The target was a SnoaL-like domain-containing protein from Streptococcus, possibly a single domain of a longer chain. Its binding site ran across several strands and the adjoining loops.

Target sequence: MTILEHYFYLSDLAVTDKRSLQKLCCLFKDDAIIEANDGHRYSGRREIDSFFTEFFSRNAETRHLYDIRELSDTVQQANWGVVCRRKNGAYIALTGTDIAEVEDGKISHLTITSNN

The starting binder was an antibody Fv: VH: QVQLQESGPGLVKPSETLSLTCTVSGGSLSIHSVSWVRQPPGKGLEWIGYIRVSGSKYYNPSLKSRLTISVDMSKSQFSLTLSSATAADTAVYYCARVDLRRQILAFAYWGQGTLVTVSS VL: DIVMTQSPLSLPVTPGEPASISCRSSQSLQGSEDIYMLAWYLQKPGQSPQLLIYLGSNRLSGVPDRFSGSGSGTDFTLKISRVEAEDVGVYYCMQLLKRPYTFGQGTRLEIK

The predicted pose of the binder on its target:
Amino acid sequence: MTILEHYFYLSDLAVTDKRSLQKLCCLFKDDAIIEANDGHRYSGRREIDSFFTEFFSRNAETRHLYDIRELSDTVQQANWGVVCRRKNGAYIALTGTDIAEVEDGKISHLTITSNN
Amino acid sequence: QVQLQESGPGLVKPSETLSLTCTVSGGSLSIHSVSWVRQPPGKGLEWIGYIRVSGSKYYNPSLKSRLTISVDMSKSQFSLTLSSATAADTAVYYCARVDLRRQILAFAYWGQGTLVTVSS
Amino acid sequence: DIVMTQSPLSLPVTPGEPASISCRSSQSLQGSEDIYMLAWYLQKPGQSPQLLIYLGSNRLSGVPDRFSGSGSGTDFTLKISRVEAEDVGVYYCMQLLKRPYTFGQGTRLEIK
Repeated sequence: MTILEHYFYLSDLAVTDKRSLQKLCCLFKDDAIIEANDGHRYSGRREIDSFFTEFFSRNAETRHLYDIRELSDTVQQANWGVVCRRKNGAYIALTGTDIAEVEDGKISHLTITSNN
Repeated sequence: QVQLQESGPGLVKPSETLSLTCTVSGGSLSIHSVSWVRQPPGKGLEWIGYIRVSGSKYYNPSLKSRLTISVDMSKSQFSLTLSSATAADTAVYYCARVDLRRQILAFAYWGQGTLVTVSS
Repeated sequence: DIVMTQSPLSLPVTPGEPASISCRSSQSLQGSEDIYMLAWYLQKPGQSPQLLIYLGSNRLSGVPDRFSGSGSGTDFTLKISRVEAEDVGVYYCMQLLKRPYTFGQGTRLEIK
């Protein structure tokens, strides 16, 4: 299982399971960067933990489909789709692309691009 | 618009340390990694190494023993030093980067380059 | 290290005629599936390199459609369907599959 496969697997679990959220965050290096779709950059352990906590706090359930490509010795790409059921009952469907740079078996940089 | 600009001393004496900076400007999301590439006059391109803003780095083995690449995020600056300079290090030095947001996985952005001459 | 070998090294062309530049790698540039970490750059006289093609065949936005990249495995080609005077310069292929990243030695395109 590639690191991005673990990422998406844990992402669906992390909505309701704190232990899976902790495991998801541990896929990242301590000094990693997440560039979110809105352009905001989350740098380092504390901000990455906040990013995922805040991202999942709005949802009651998520289900991802994804196609992962290993582009080079350090770069992985995922094309994904997700259905989210919000806590207010609304359903949201999104698609996007992630580019991950990987070092020492962990994500050092994740760029998240959403199509909508 | 993202822009890259190299700066350096122009002239370096043999055995001294060559030092360069690359300043990245334009946009709040402009910096995630920078590669260094050099080109001796009239010759081809050589990739030197990169540093990611996380601190992760990789040096071309051909230069690894003399090379240091660093980043100062507060200044949006990437630095290169090459110790024990020789005439073989005379080159135009470029900084370059990919565009992960647009999924352009090659050097979409280059600085103008700066010539460093190693000579007595 | 992956060695990139270009041919020809010098390419005189009459304007309006096609041009073709070959790049061969010492090992396959295929990552996952049919994705090739191979780029083409043009360095015009006195300028920095500029990206033309990435991932073997993807033309960067703003690059004229007379430029095309093709190939697989170890053999890659850049084609210019009709050479224009502004196309003069040195063309480099580059692999980004495995560190250290490496360039071909360059192909100088000139108007004859």

Every structure and outcome here was predicted by computer, and none was measured. Binder residues are labelled HC (heavy chain) or LC (light chain), and unlabelled residues belong to the target. Numbering is sequential along each chain.

The site mixed acidic side chains (Glu35, Asp73, Glu101, Glu103) with hydrophobic ones (Ile33, Leu71, Ile99). The heavy chain lay mostly over the strands, while the light chain met the stretch from Arg69 to Thr74. Each round made replacements in the baseline, the best design so far, and was compared with it.

The first round made LC p.Leu96Tyr, at a CDR-L3 leucine that only grazed Ser72. The modelled interaction got much weaker. Tyrosine made no new contact, while the salt bridge from HC Arg52 to Glu103 and the hydrogen bond from HC Gln103 to Gln77 disappeared. The ring may have disturbed neighbouring loops, though its own contacts did not explain the loss.

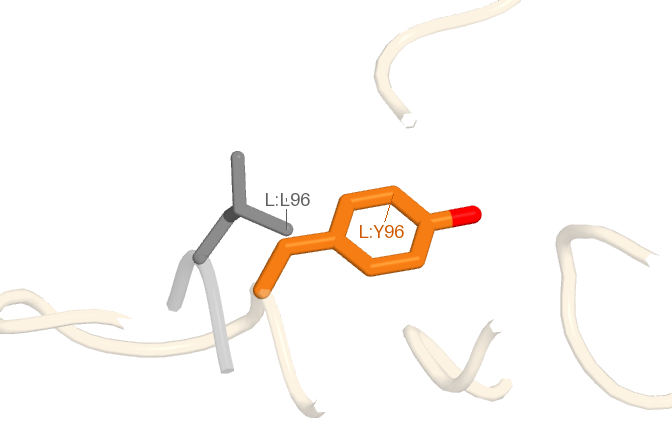
LC p.Leu96Tyr, with no target residue near enough to draw; close-ups show old side chains in gray, new ones in orange and target residues in blue. Here and below, any dashes link polar atoms that lie close in one sampled model; the description keeps to bonds found in a majority of the models.

Round two combined HC p.Arg101Gly, HC p.Leu105Tyr and LC p.Leu97Val. HC Arg101, in CDR-H3, had hydrogen-bonded to Thr113 and the backbone of Glu35, Ala36 and Ile112. HC Leu105 had rested on Leu71, and LC Leu97 on Ser72. The result was inferior by the score. Tyrosine reached Ile99 and Gln77, but valine lost the Ser72 packing and glycine held nothing. Removing the arginine's network was a plausible cause.

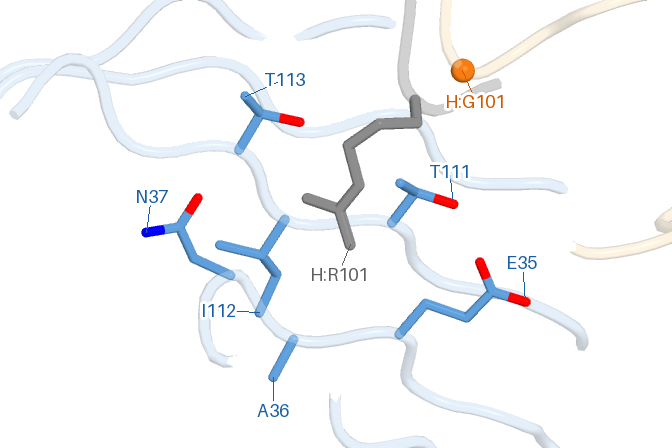
HC p.Arg101Gly beside Glu35, Ala36, Asn37, Ile112 and Thr113.

Next came HC p.Ile31Pro, HC p.Ser33Asp and HC p.Arg101Ala. The isoleucine had brushed Glu35, the serine had no lasting partner, and the arginine held its backbone network. Together they were predicted to diminish binding. Proline made only glancing contact, alanine could not supply the hydrogen bonds, and aspartate sat near Glu101, where like charges probably repelled.

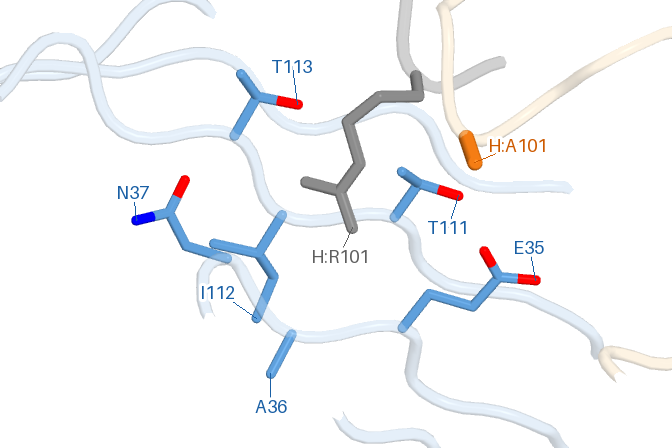
HC p.Arg101Ala with Glu35, Ala36, Ile112 and Thr113.

In round four, LC p.Leu97Arg replaced a leucine that packed against Ser72 and shared a backbone hydrogen bond with Asp73. The modelled interaction got stronger, and this became the baseline. Arginine kept both contacts, and HC Arg101 gained packing on Asn37. Positive charge near Asp73 may have helped, although this model showed no salt bridge between them.

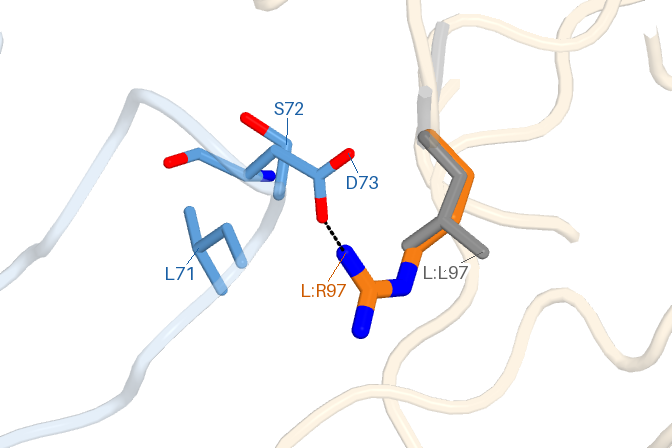
LC p.Leu97Arg alongside Leu71, Ser72 and Asp73.

Round five brought HC p.Ser30Asn, LC p.Gly31Asp, LC p.Ser32Glu and LC p.Leu96Ser. LC Ser32 had packed on Arg69 and Glu70 and hydrogen-bonded to the Glu70 backbone; the other three had only skimmed the target. By the score, this design was inferior. Asparagine bonded to Gly39 and Arg41, but neither new acid found a partner. Losing the serine's close fit while adding negative charge near Glu70 may have outweighed that gain.

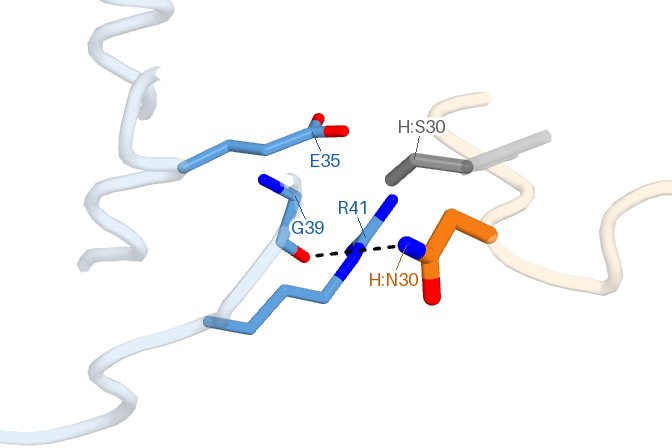
HC p.Ser30Asn near Glu35, Gly39 and Arg41.

The sixth round introduced HC p.Ile31Trp, HC p.Ser54Arg, HC p.Arg101Trp and HC p.Gln103Tyr. In the baseline, HC Ile31 bonded through its backbone to Arg41, HC Ser54 grazed Asp31 and Ile33, HC Arg101 now also formed a salt bridge with Glu35, and HC Gln103 bonded to Gln77. Predicted binding diminished sharply. HC Arg54 reached Ser43 and HC Trp101 bonded to Glu35, but the bonds to Arg41, Gln77, Ala36 and Ile112 vanished. The large rings seemed poor substitutes at these polar contacts.

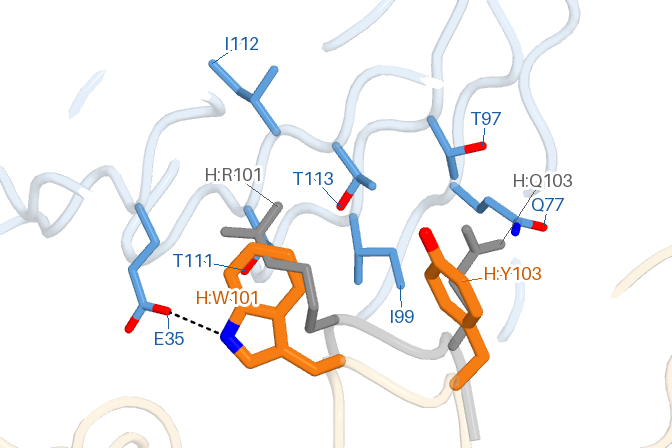
HC p.Arg101Trp and HC p.Gln103Tyr among Glu35, Gln77, Thr97, Ile99 and Thr113.

Round seven tried HC p.Ser30Ala, HC p.Ser54Glu and HC p.Arg101Tyr, replacing two serines at the fringe of the site and the arginine bonded to Ala36, Ile112 and Thr113. The modelled interaction weakened. Alanine had no stable contact, glutamate lay against Lys29, Asp31 and Ser108, and tyrosine merely packed on Thr111. The missing arginine bonds were again a likely contributor.

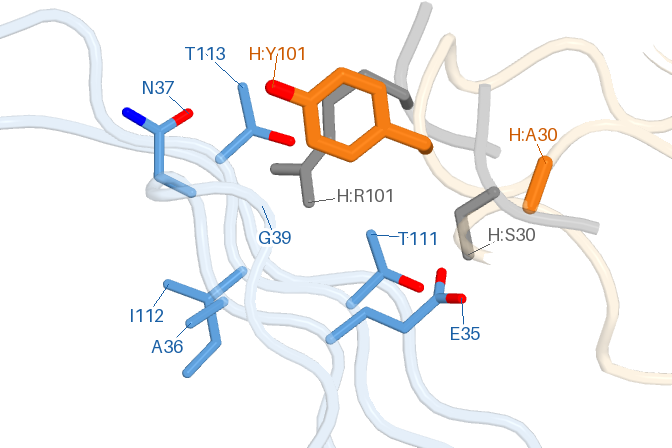
HC p.Arg101Tyr and HC p.Ser30Ala with Glu35, Ala36, Gly39, Thr111 and Thr113.

Round eight joined HC p.Leu29Ser, HC p.Arg52Leu and HC p.Leu100Tyr. HC Leu29 had no lasting contact by then, HC Arg52 formed salt bridges with Glu101 and Glu103, and HC Leu100 touched Thr111. The trio was predicted to boost binding and was carried forward. HC Leu52 gave up the salt bridges, but HC Ser29 gained a backbone bond to Arg41, and HC Tyr100 spread across Ile99, Glu101 and Thr111 while hydrogen-bonding to Glu101. A ring tipped with a hydroxyl plausibly suited this part greasy, part acidic patch, though its share of the gain was not isolated.

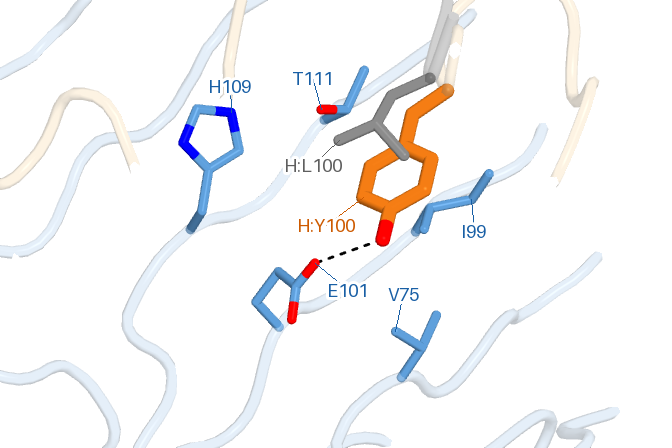
HC p.Leu100Tyr against Val75, Ile99, Glu101, His109 and Thr111.

In round nine, HC p.Arg101Asn stood alone, replacing the arginine that engaged Glu35, Ala36, Asn37, Ile112 and Thr113. It proved inferior by the score. Asparagine only brushed the surface. Polarity alone was evidently insufficient: the position seemed to need arginine's reach and its guanidinium group, which can donate hydrogen bonds to several backbone carbonyls at once.

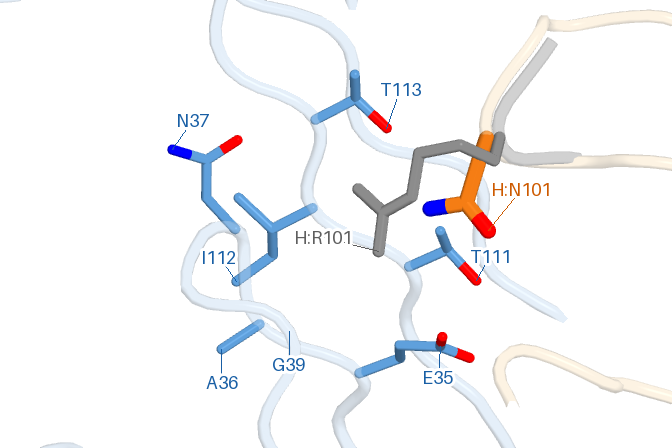
HC p.Arg101Asn facing Glu35, Ala36, Asn37, Ile112 and Thr113.

Round ten made LC p.Leu96Arg, where the leucine still just reached Ser72. Predicted binding was essentially unchanged, and the baseline stayed. Arginine touched the target just as lightly. Perhaps a flexible chain could be accommodated where the rigid tyrosine could not.

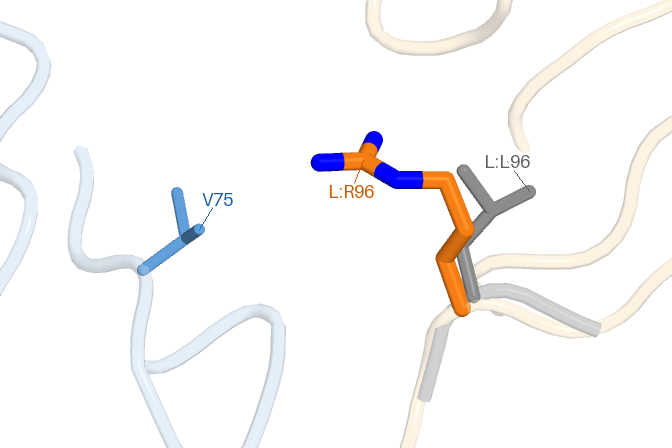
LC p.Leu96Arg near Val75.

Round eleven grouped HC p.Ile31Val, HC p.Leu52His, HC p.Leu105Val and LC p.Glu33Lys. The old residues had, respectively, bonded to Arg41, packed on Glu101, grazed Leu71 and Ile99, and sat near the like-charged Asp67. This set was superior by the score and became the baseline. HC Val31 kept the backbone bond, HC His52 packed on Ile33 and His109 and hydrogen-bonded to the latter, and HC Val105 settled on Leu71. LC Lys33 had no steady partner but removed a likely repulsion. Any of these could have offset the loss of HC Arg101's salt bridge to Glu35.

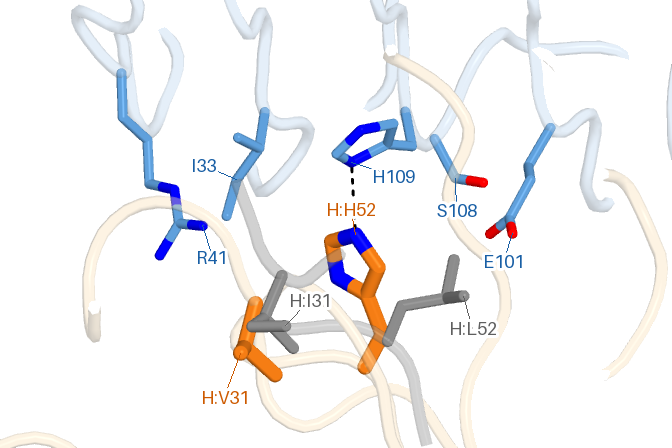
HC p.Leu52His and HC p.Ile31Val with Ile33, Arg41, Glu101 and His109.

The twelfth round made LC p.Ser32Ile, LC p.Arg97Asn and LC p.Arg99Asn. The serine had gripped the Glu70 backbone, LC Arg97 by now formed a salt bridge with Asp73, and LC Arg99 formed one with Glu103. The modelled interaction became far weaker. None of the new residues held the target firmly. Short, neutral asparagines could not replace the salt bridges, and isoleucine lacked serine's hydroxyl, so the light chain probably lost much of its hold.

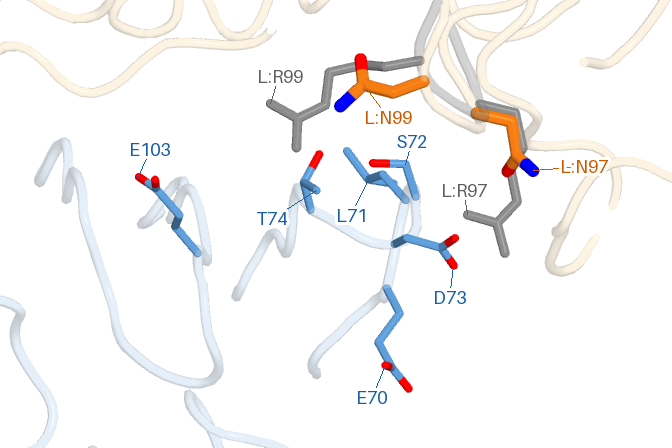
LC p.Arg97Asn and LC p.Arg99Asn beside Ser72, Asp73, Thr74 and Glu103.

Round thirteen tested HC p.Ser29Val, HC p.Ser54Arg and LC p.Gly31Ala. HC Ser29 had bonded to Arg41, while HC Ser54 lightly touched Asp31 and Ile33, and the glycine skimmed Glu70 and Leu71. The combination was predicted to diminish binding. Arginine packed on Asp31 and Ile33 and bonded to Ser43, and alanine met Leu71. However, valine lost Arg41, and LC Ser32 lost its bonds to Glu70, possibly because alanine restricted the loop's backbone.

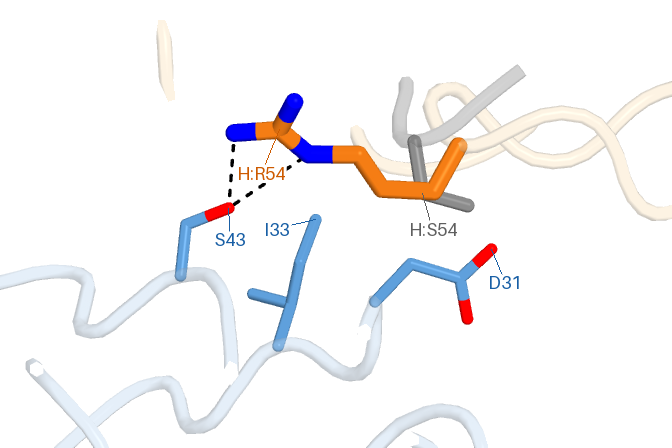
HC p.Ser54Arg with Asp31, Ile33 and Ser43.

Round fourteen applied HC p.Tyr50Leu, HC p.Tyr100Phe and HC p.Val105Ile. HC Tyr50 had grazed Glu101 and Glu103, HC Tyr100 had bonded to Glu101, and the valine had rested on Leu71. The design was markedly inferior by the score. Leucine made no stable contact, and isoleucine kept Leu71. Phenylalanine still packed but could not bond to Glu101, and HC His52 shifted toward that glutamate, leaving Ile33 and His109. This suggested a role for the tyrosine hydroxyl, without separating it from the other replacements.

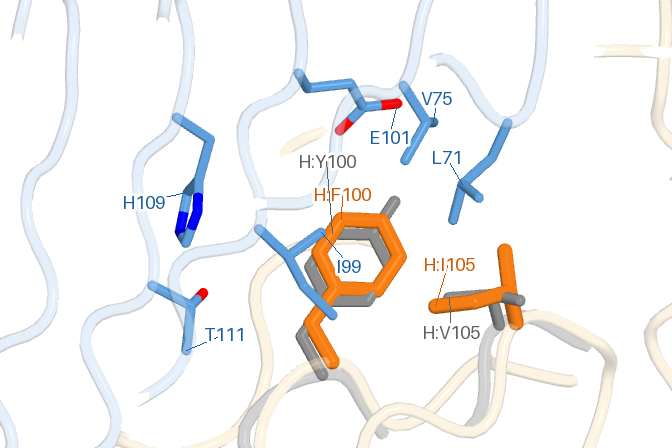
HC p.Tyr100Phe and HC p.Val105Ile among Leu71, Val75, Ile99, Glu101 and Thr111.

In round fifteen, HC p.Ser30Asn, HC p.Val105Gly and LC p.Gly31Ser replaced two lightly touching residues and the valine on Leu71. Predicted binding fell steeply. The complex could not be modelled reliably, so no contacts were available to explain why. Stripping the side chain that faced Leu71 was one possibility.

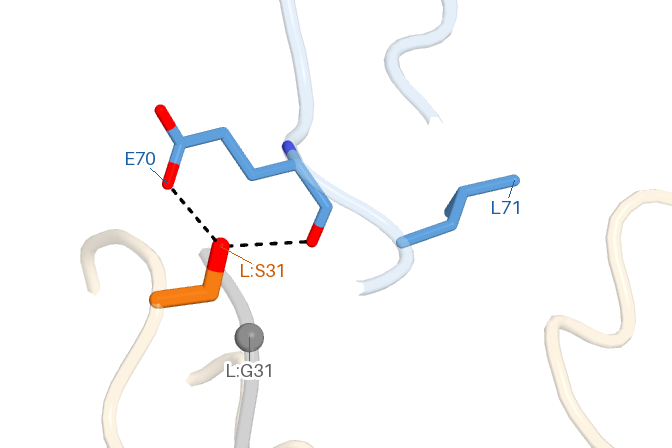
LC p.Gly31Ser near Glu70 and Leu71.

Round sixteen made HC p.Arg101His, at the arginine bonded to Thr113 and the backbone of Ala36 and Ile112. The modelled interaction got weaker. Histidine bonded to Thr113 and packed on Glu35 and Thr111, but lost Ala36 and Ile112, presumably because it was too short to span the strands.

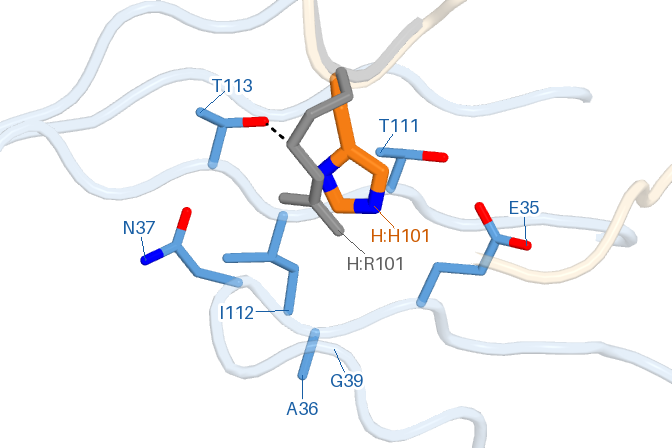
HC p.Arg101His with Glu35, Ala36, Thr111, Ile112 and Thr113.

The best design overall came from round eleven. It was far superior to the start by the score, with a confidently predicted interface. It carried HC p.Leu29Ser, HC p.Ile31Val, HC p.Arg52His, HC p.Leu100Tyr, HC p.Leu105Val, LC p.Glu33Lys and LC p.Leu97Arg.

Its sequence was: VH: QVQLQESGPGLVKPSETLSLTCTVSGGSSSVHSVSWVRQPPGKGLEWIGYIHVSGSKYYNPSLKSRLTISVDMSKSQFSLTLSSATAADTAVYYCARVDYRRQIVAFAYWGQGTLVTVSS VL: DIVMTQSPLSLPVTPGEPASISCRSSQSLQGSKDIYMLAWYLQKPGQSPQLLIYLGSNRLSGVPDRFSGSGSGTDFTLKISRVEAEDVGVYYCMQLRKRPYTFGQGTRLEIK

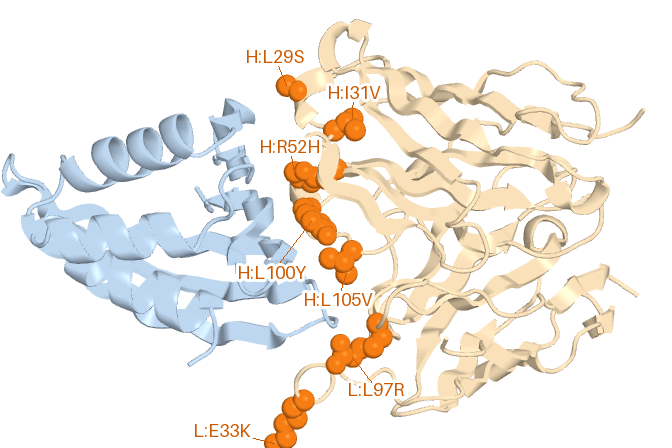
The whole final complex, with the target pale blue, the binder pale orange and side chains that differ from the start as orange spheres.

For this target, the predictions favored arginine at HC 101, bonding to Thr113 and the backbone of Ala36 and Ile112; every design without it fared worse. They also favored arginine at LC 97, near Asp73. Evidence from grouped replacements pointed to tyrosine at HC 100 for Ile99 and Glu101, histidine at HC 52 for Ile33 and His109, a compact hydrophobic side chain at HC 105 for Leu71, serine at LC 32 for the Glu70 backbone, and arginine at LC 99 for Glu103. Serine at HC 29 and valine at HC 31 completed the interface with backbone bonds to Arg41.

The predictions disfavored tyrosine at LC 96, along with combinations that put acids beside the target's acids, enlarged LC Gly31 or LC Ser32, or traded hydrogen-bonding side chains for ones that could only pack.